# Editing a minibinder against an archaeal RNA-processing protein

The target is an RNA-processing protein from Archaea.

Target sequence: MEETFSYELKIPEERVAVLIGTDGITKTEIEDATGCSLDISKEGDVTITGDDGIILYTTREIVKAIARGFNPKIALFLLKTDYAFELIDMKDVAGKSQNTIQRLKGRVIGKGGKSRQEIERLTDTNISVYGKTIGIIGETQQVAVAREAVAMLLSGSMHKTVYHFLEKKKKEMIFG

Starting binder: DRREKMIAKIFRLAVRSLENGEAESEQAQEFMDALIAGIAQMKKLDLSDPEDRIKLREALVEFTDRFIEENGDSVADKSRELLALLAKKVQ

Computed backbone of the complex, before any changes:
């Protein structure tokens, strides 16, 4: 007897078109790569069905990453066993103040996006600031380092302190 | 092999959530639920069956011990804490 499993999640309506892709190509690519079935409403209701619970969970993470602003190509890296997705909810860090959340988003992004880009470059990760969340995708150890860098920025550390930390971590990974 | 590596990845992420003090977060709970379901499926266990829940708890112990062995003593305390949380969820 074959068992099937499903996950249901809601994504922002404005991300539905990105998840589906032109002529459904992104949806088809995810379905082909995972063996899962995706049912996506225009309101953002997503049902993922499959017969492998771990693959199904991973597929849900891919959909969540796209929902939180990641390019589908980047979200599909989560099929690689050495890749991870971590999500920081800024409300958990900053409390409920919208002014504080907006200020902290500005610290992570930086002028012209330069802070986010520098963290990405030094850790070889992809970072998405979407709504009230910060998502990080990359190889598992590098995501851990990038997450720590983001946490330092959110706690008020100076940008140069964070970059120095990242440069030190990068040297430790290369030279052992 | 791929499924086992993905389970190990999720276990590591759950341990990291505990290290960050985020065991109660929605993402940490999702990691734990996925671990329970994935290991149960891998062992072909029915969670509605009390005897299979006992076998699942034994499998969780085995996986945790192997994870600690492979990742070193630095993860041991939080891995055992995760095991306790997982065992409680199964009971």

All structures here are computed, and every statement about binding rests on a prediction for the interface rather than a measurement.

## Gln41 to Lys

Changing binder Gln41 to Lys gives a variant expected to be a much weaker binder than the start. Gln41, on the second helix, lies against target Asp52 and hydrogen bonds to the backbone of target Asp51 and Gly53. Lysine might seem a natural partner for two aspartates, but it can only donate hydrogen bonds, whereas an amide also accepts them. Losing that backbone fit is a plausible cause, though the variant cannot be placed reliably enough to read its contacts. The starting design remains the current lead.

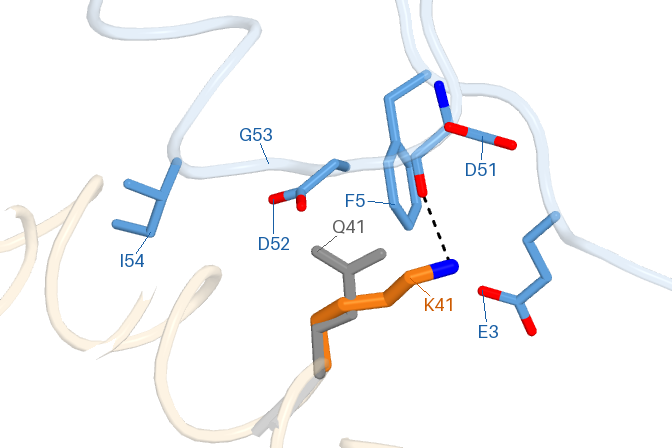
Gln41 to Lys, with the old side chain in gray, the new one in orange, and target residues including Asp51, Asp52 and Gly53 in blue. Throughout, dashed lines are the polar contacts of just the one model drawn; the description keeps to bonds found in a majority of the models.

## Ala34 to Leu

With Ala34 to Leu, also on the binder's second helix, predicted binding is about the same. Alanine rests on target Tyr57, and leucine keeps that contact while reaching target Gly53. Meanwhile binder Met6, Leu13 and Arg16 each lose a contact, so the local gain may be offset along the first helix. Alanine stays.

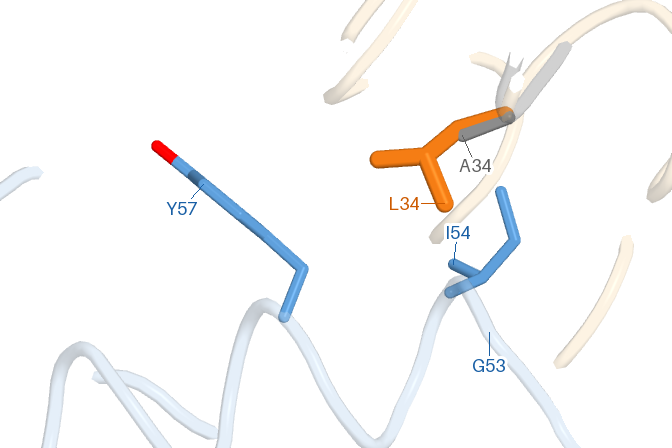
Ala34 to Leu beside target Gly53, Ile54 and Tyr57, with the old binder superposed on the new pose.

## Asn20 to Arg

The variant carrying Asn20 to Arg is expected to be a stronger binder. From the binder's first helix, asparagine only grazes target Arg147. The longer arginine lies against that residue and forms a salt bridge with target Glu86. Two positive charges end up close together, but the bridge and the added packing probably outweigh their repulsion. This variant becomes the current lead.

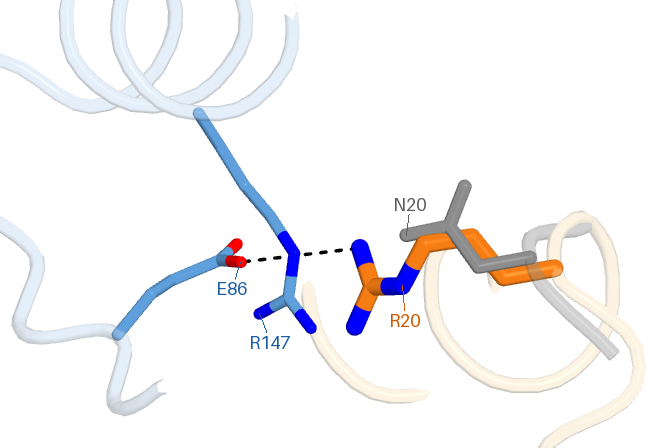
Asn20 to Arg with target Glu86 and Arg147.

## Lys5 to Met

Lys5 to Met, early in the binder's first helix, leaves expected binding essentially unchanged. Both side chains lean on target Thr81, which suggests that this contact uses the hydrocarbon part of lysine and has little need of its charge. Elsewhere, binder Arg3 and Gln41 gain packing, while binder Lys9 loses a hydrogen bond to the backbone of target Leu78. The edit is not kept.

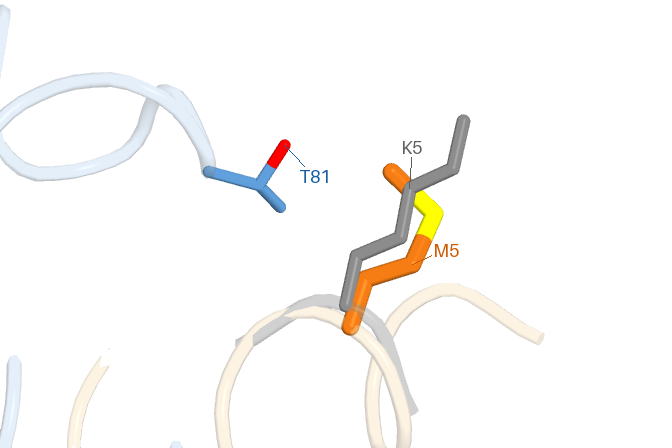
Lys5 to Met next to target Thr81.

## Lys5 to Arg

Changing binder Lys5 to Arg also makes no appreciable difference to the prediction. Arginine retains both the positive charge and the contact with target Thr81, although binder Met6 slips off target Leu79. Three long, flexible side chains thus serve about equally here, and the current lead keeps its lysine.

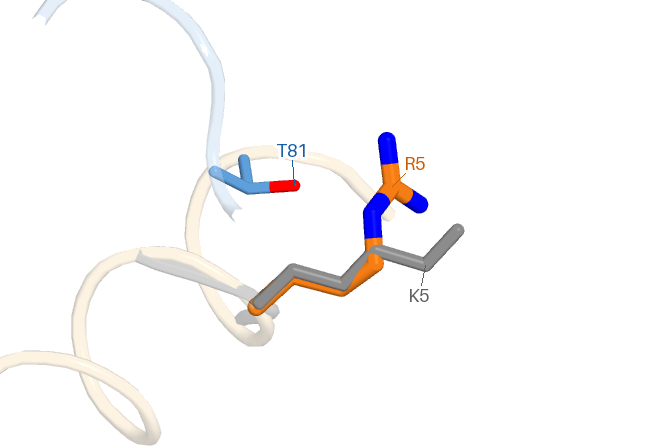
Lys5 to Arg next to target Thr81.

## Gly38 to Gln

A weaker binder is expected from Gly38 to Gln. This glycine, on the binder's second helix, makes only glancing contact with target Ile54, whereas glutamine presses on target Gly53 and hydrogen bonds to its backbone. Other contacts shift as well: some form, but binder Arg2 and Met6 lose target Leu79, and binder Lys5 loses target Thr81. A side chain inserted where the two proteins approach closely may disturb the seating of the whole binder. Glycine is retained.

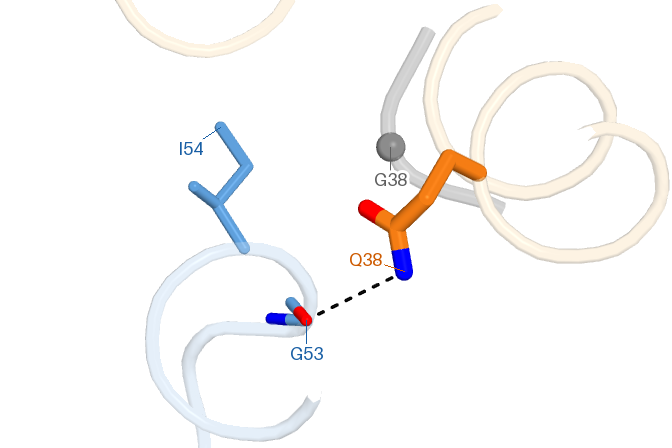
Gly38 to Gln opposite target Gly53 and Ile54.

## Ala37 to Leu

Ala37 to Leu is expected to make a much stronger binder. The alanine, on the binder's second helix, has no consistent contact with the target, while leucine reaches target Phe5 and Gly53. The likely benefit is that a branched hydrophobic side chain covers an aromatic ring and the shallow surface over a glycine, both beyond a methyl group's reach. The only loss is the hydrogen bond from binder Lys9 to the backbone of target Leu78. The current lead now carries Arg20 and Leu37.

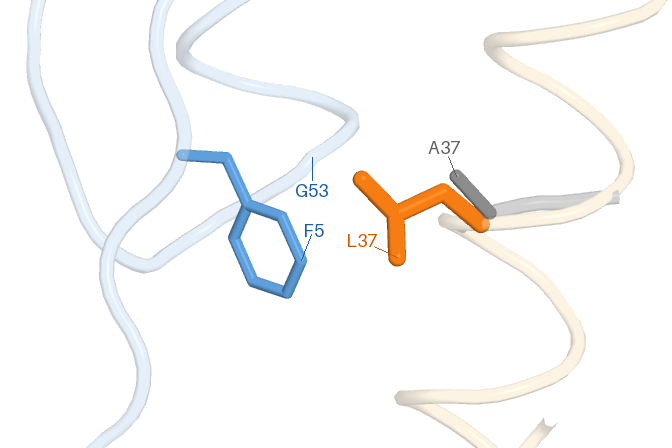
Ala37 to Leu with target Phe5 and Gly53.

## Phe31 to Arg

Changing binder Phe31 to Arg yields a variant expected to bind more strongly still. Phenylalanine, on the second helix, simply rests against target Tyr57. Arginine preserves that packing, hydrogen bonds to the tyrosine and to the backbone of target Phe85, and forms a salt bridge with target Glu86. Nearby, binder Glu26 pairs with target Lys64, and binder Gln27 gains hydrogen bonds to target Glu61 and the Phe85 backbone.

The site appears to suit a side chain with a stem that can pack and a tip that can satisfy polar groups. Arg31 joins Arg20 and Leu37 in the current lead.

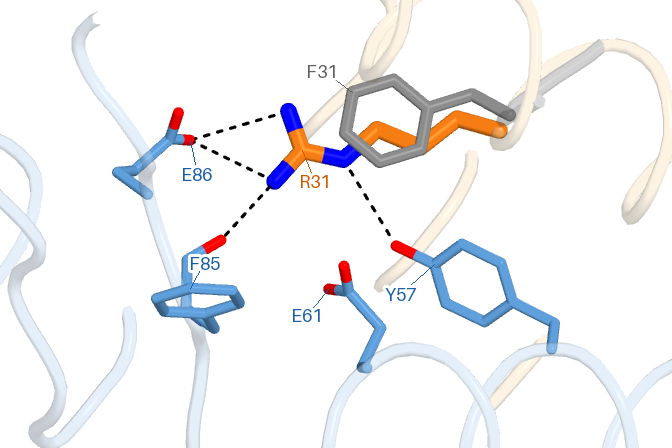
Phe31 to Arg among target Tyr57, Glu61, Phe85 and Glu86.

## Met6 to Phe

Predicted binding holds level with Met6 to Phe, on the binder's first helix. In the current lead, methionine touches target Ile54, Thr58 and Thr81. The ring keeps Ile54 and Thr81 but exchanges Thr58 for target Leu79 and Lys80, and binder Gln27 loses its bond to target Glu61. This looks like an even trade between two ways of filling the same space, and methionine stays.

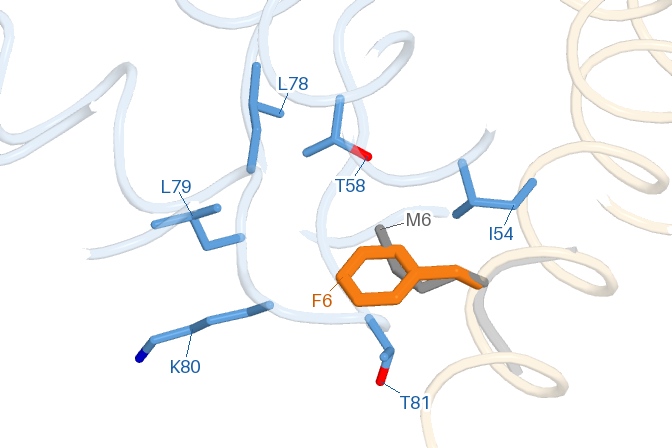
Met6 to Phe with target Ile54, Thr58 and the stretch from Leu78 to Thr81.

## Arg16 to Gln

The Arg16 to Gln variant is expected to bind about as well as the current lead. Binder Arg16, on the first helix, hydrogen bonds to the backbone of target Thr140 and lies against target Ala144. Glutamine loses the bond and merely brushes Ala144, so those contacts seem to contribute little. The edit is not carried forward.

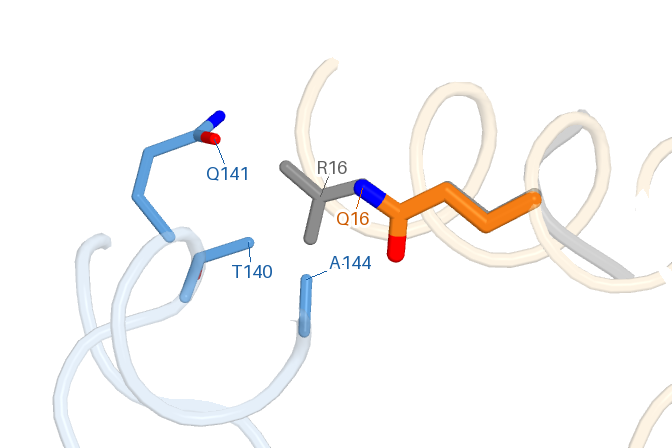
Arg16 to Gln facing target Thr140, Gln141 and Ala144.

## Arg16 to Trp

Taking binder Arg16 to Trp leaves the prediction much where it was. The broad ring replaces the backbone hydrogen bond with packing across target Thr140, Gln141 and Ala144, while binder Lys9 and Gln27 each give up a hydrogen bond. Covering more of this target helix brings no evident net return, and the current lead stands.

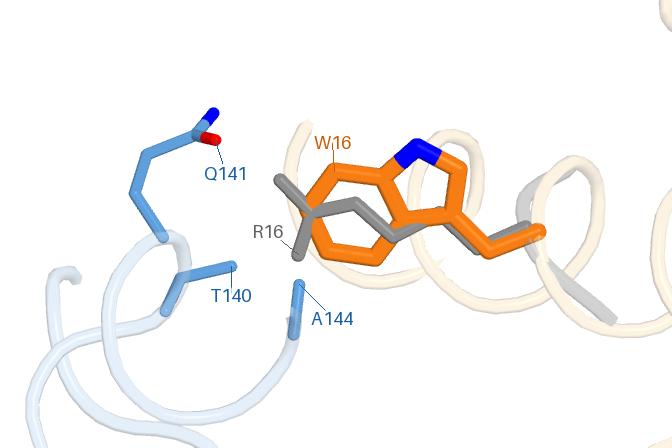
Arg16 to Trp facing target Thr140, Gln141 and Ala144.

## Arg16 to Gly

Arg16 to Gly is likewise neutral for expected binding. With its side chain gone, this binder position loses target Thr140 and Ala144 and keeps no persistent contact at all. That is the most direct evidence that the interface can do without this arginine, although glycine, generally a poor helix former, offers no advantage and is not adopted.

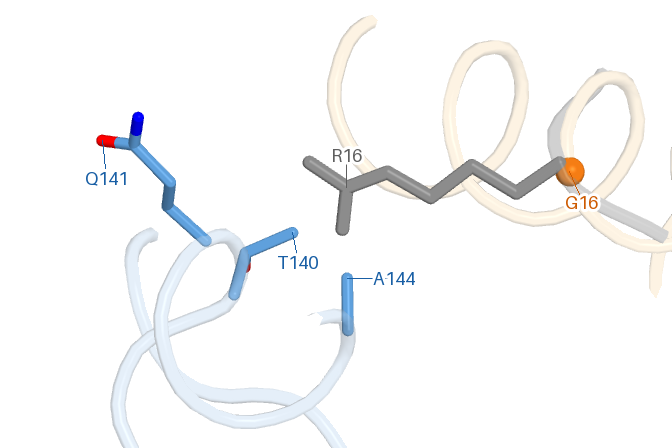
Arg16 to Gly facing target Thr140, Gln141 and Ala144.

## Arg2 to Glu

Reversing a charge with Arg2 to Glu has little effect on predicted binding. At the start of the binder's first helix, arginine donates a hydrogen bond to the backbone of target Leu79. Glutamate cannot do so and only skims target Thr81, and binder Lys9 also loses its contacts with target Lys80 and Thr81. These bonds may be exposed enough for water to replace them cheaply. Arg2 remains.

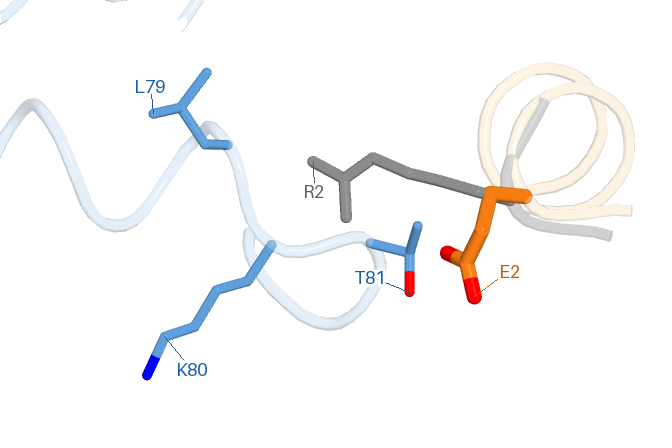
Arg2 to Glu near target Leu79, Lys80 and Thr81.

## Glu30 to Gln

Neither a stronger nor a weaker binder is expected from Glu30 to Gln. On the binder's second helix, glutamate forms salt bridges with target Arg60 and Lys64 but also sits near the negative charge of target Glu61. Glutamine still lies against Arg60 and hydrogen bonds to Lys64. Removing attraction and repulsion together may roughly balance out, and the current lead keeps Glu30.

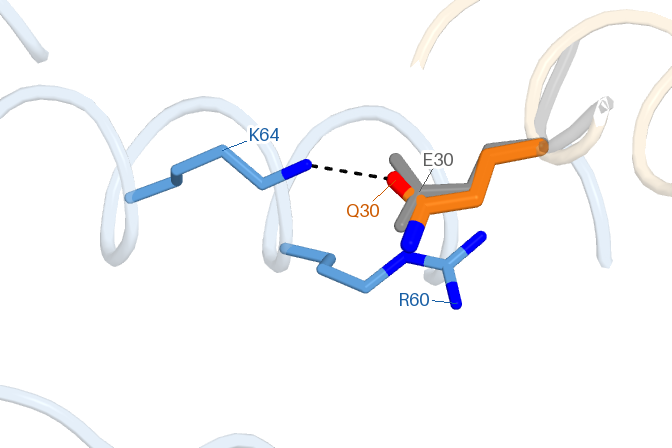
Glu30 to Gln with target Arg60 and Lys64.

## Arg16 to Glu

With binder Arg16 to Glu, expected binding again stays about the same. The contacts with target Thr140 and Ala144 disappear, and the new carboxylate sits near target Glu86. One might anticipate a penalty, but binder Arg20 and Arg31 already pair with Glu86 and perhaps cushion the repulsion. The edit is left out.

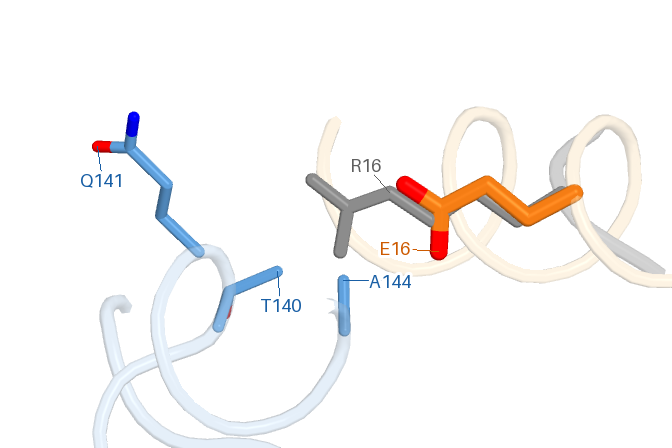
Arg16 to Glu facing target Thr140, Gln141 and Ala144.

## Ala34 to Phe

The Ala34 to Phe variant is expected to be a weaker binder than the current lead. Where the binder's alanine touches only target Tyr57, phenylalanine also reaches target Tyr7, Leu56 and Arg60. Binder Arg2 and Arg31 gain contacts too, yet binder Lys5, Met6 and Lys9 lose theirs with target Thr81, Thr58 and Lys80, respectively. Leucine here also cost first-helix contacts, without a net penalty, in the starting design. Bulk at this position may therefore shift the binder, tolerably for leucine but too far for a rigid ring. Alanine is kept.

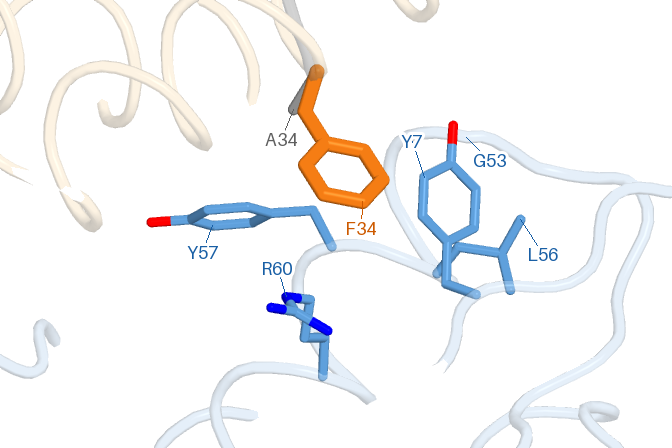
Ala34 to Phe among target Tyr7, Leu56, Tyr57 and Arg60.

## The final design and what the target favors

The best design combines Asn20 to Arg, Phe31 to Arg and Ala37 to Leu. Its interface is modelled with confidence, and it is expected to be a much stronger binder than the start.

Final binder: DRREKMIAKIFRLAVRSLERGEAESEQAQERMDALILGIAQMKKLDLSDPEDRIKLREALVEFTDRFIEENGDSVADKSRELLALLAKKVQ

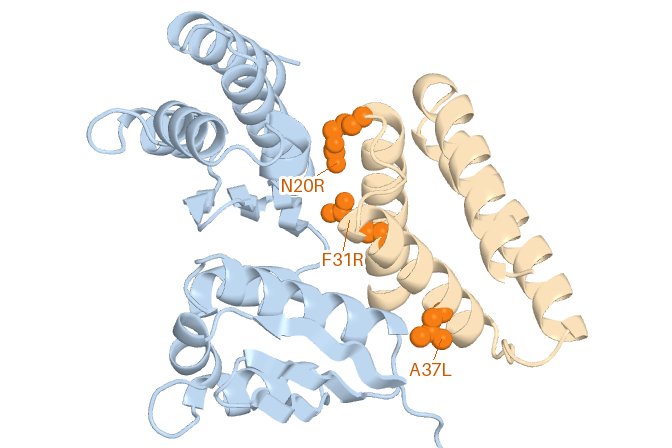
The final complex, with the target in pale blue, the binder in pale orange, and the side chains of binder Arg20, Arg31 and Leu37 as orange spheres.

The predictions favor a binder that covers the hydrophobic surface around target Ile54 and Tyr57, here with Met6, Ile7, Ile10 and Ala34, and extends that cover to target Phe5 and Gly53 with a leucine at position 37. Beside this patch they favor long, positive side chains: arginines at binder positions 20 and 31 both reach target Glu86, and the latter also engages target Tyr57 and the Phe85 backbone.

Binder position 16 accepts widely different side chains, and positions 2, 5, 6 and 30 tolerate the substitutions tried, so a visible contact need not be an essential one. The tighter constraints lie along the binder's second helix. There the predictions favor a small residue over an aromatic ring at 34, glycine over glutamine at 38, and above all glutamine over lysine at 41, where the amide meets the backbone of target Asp51 and Gly53.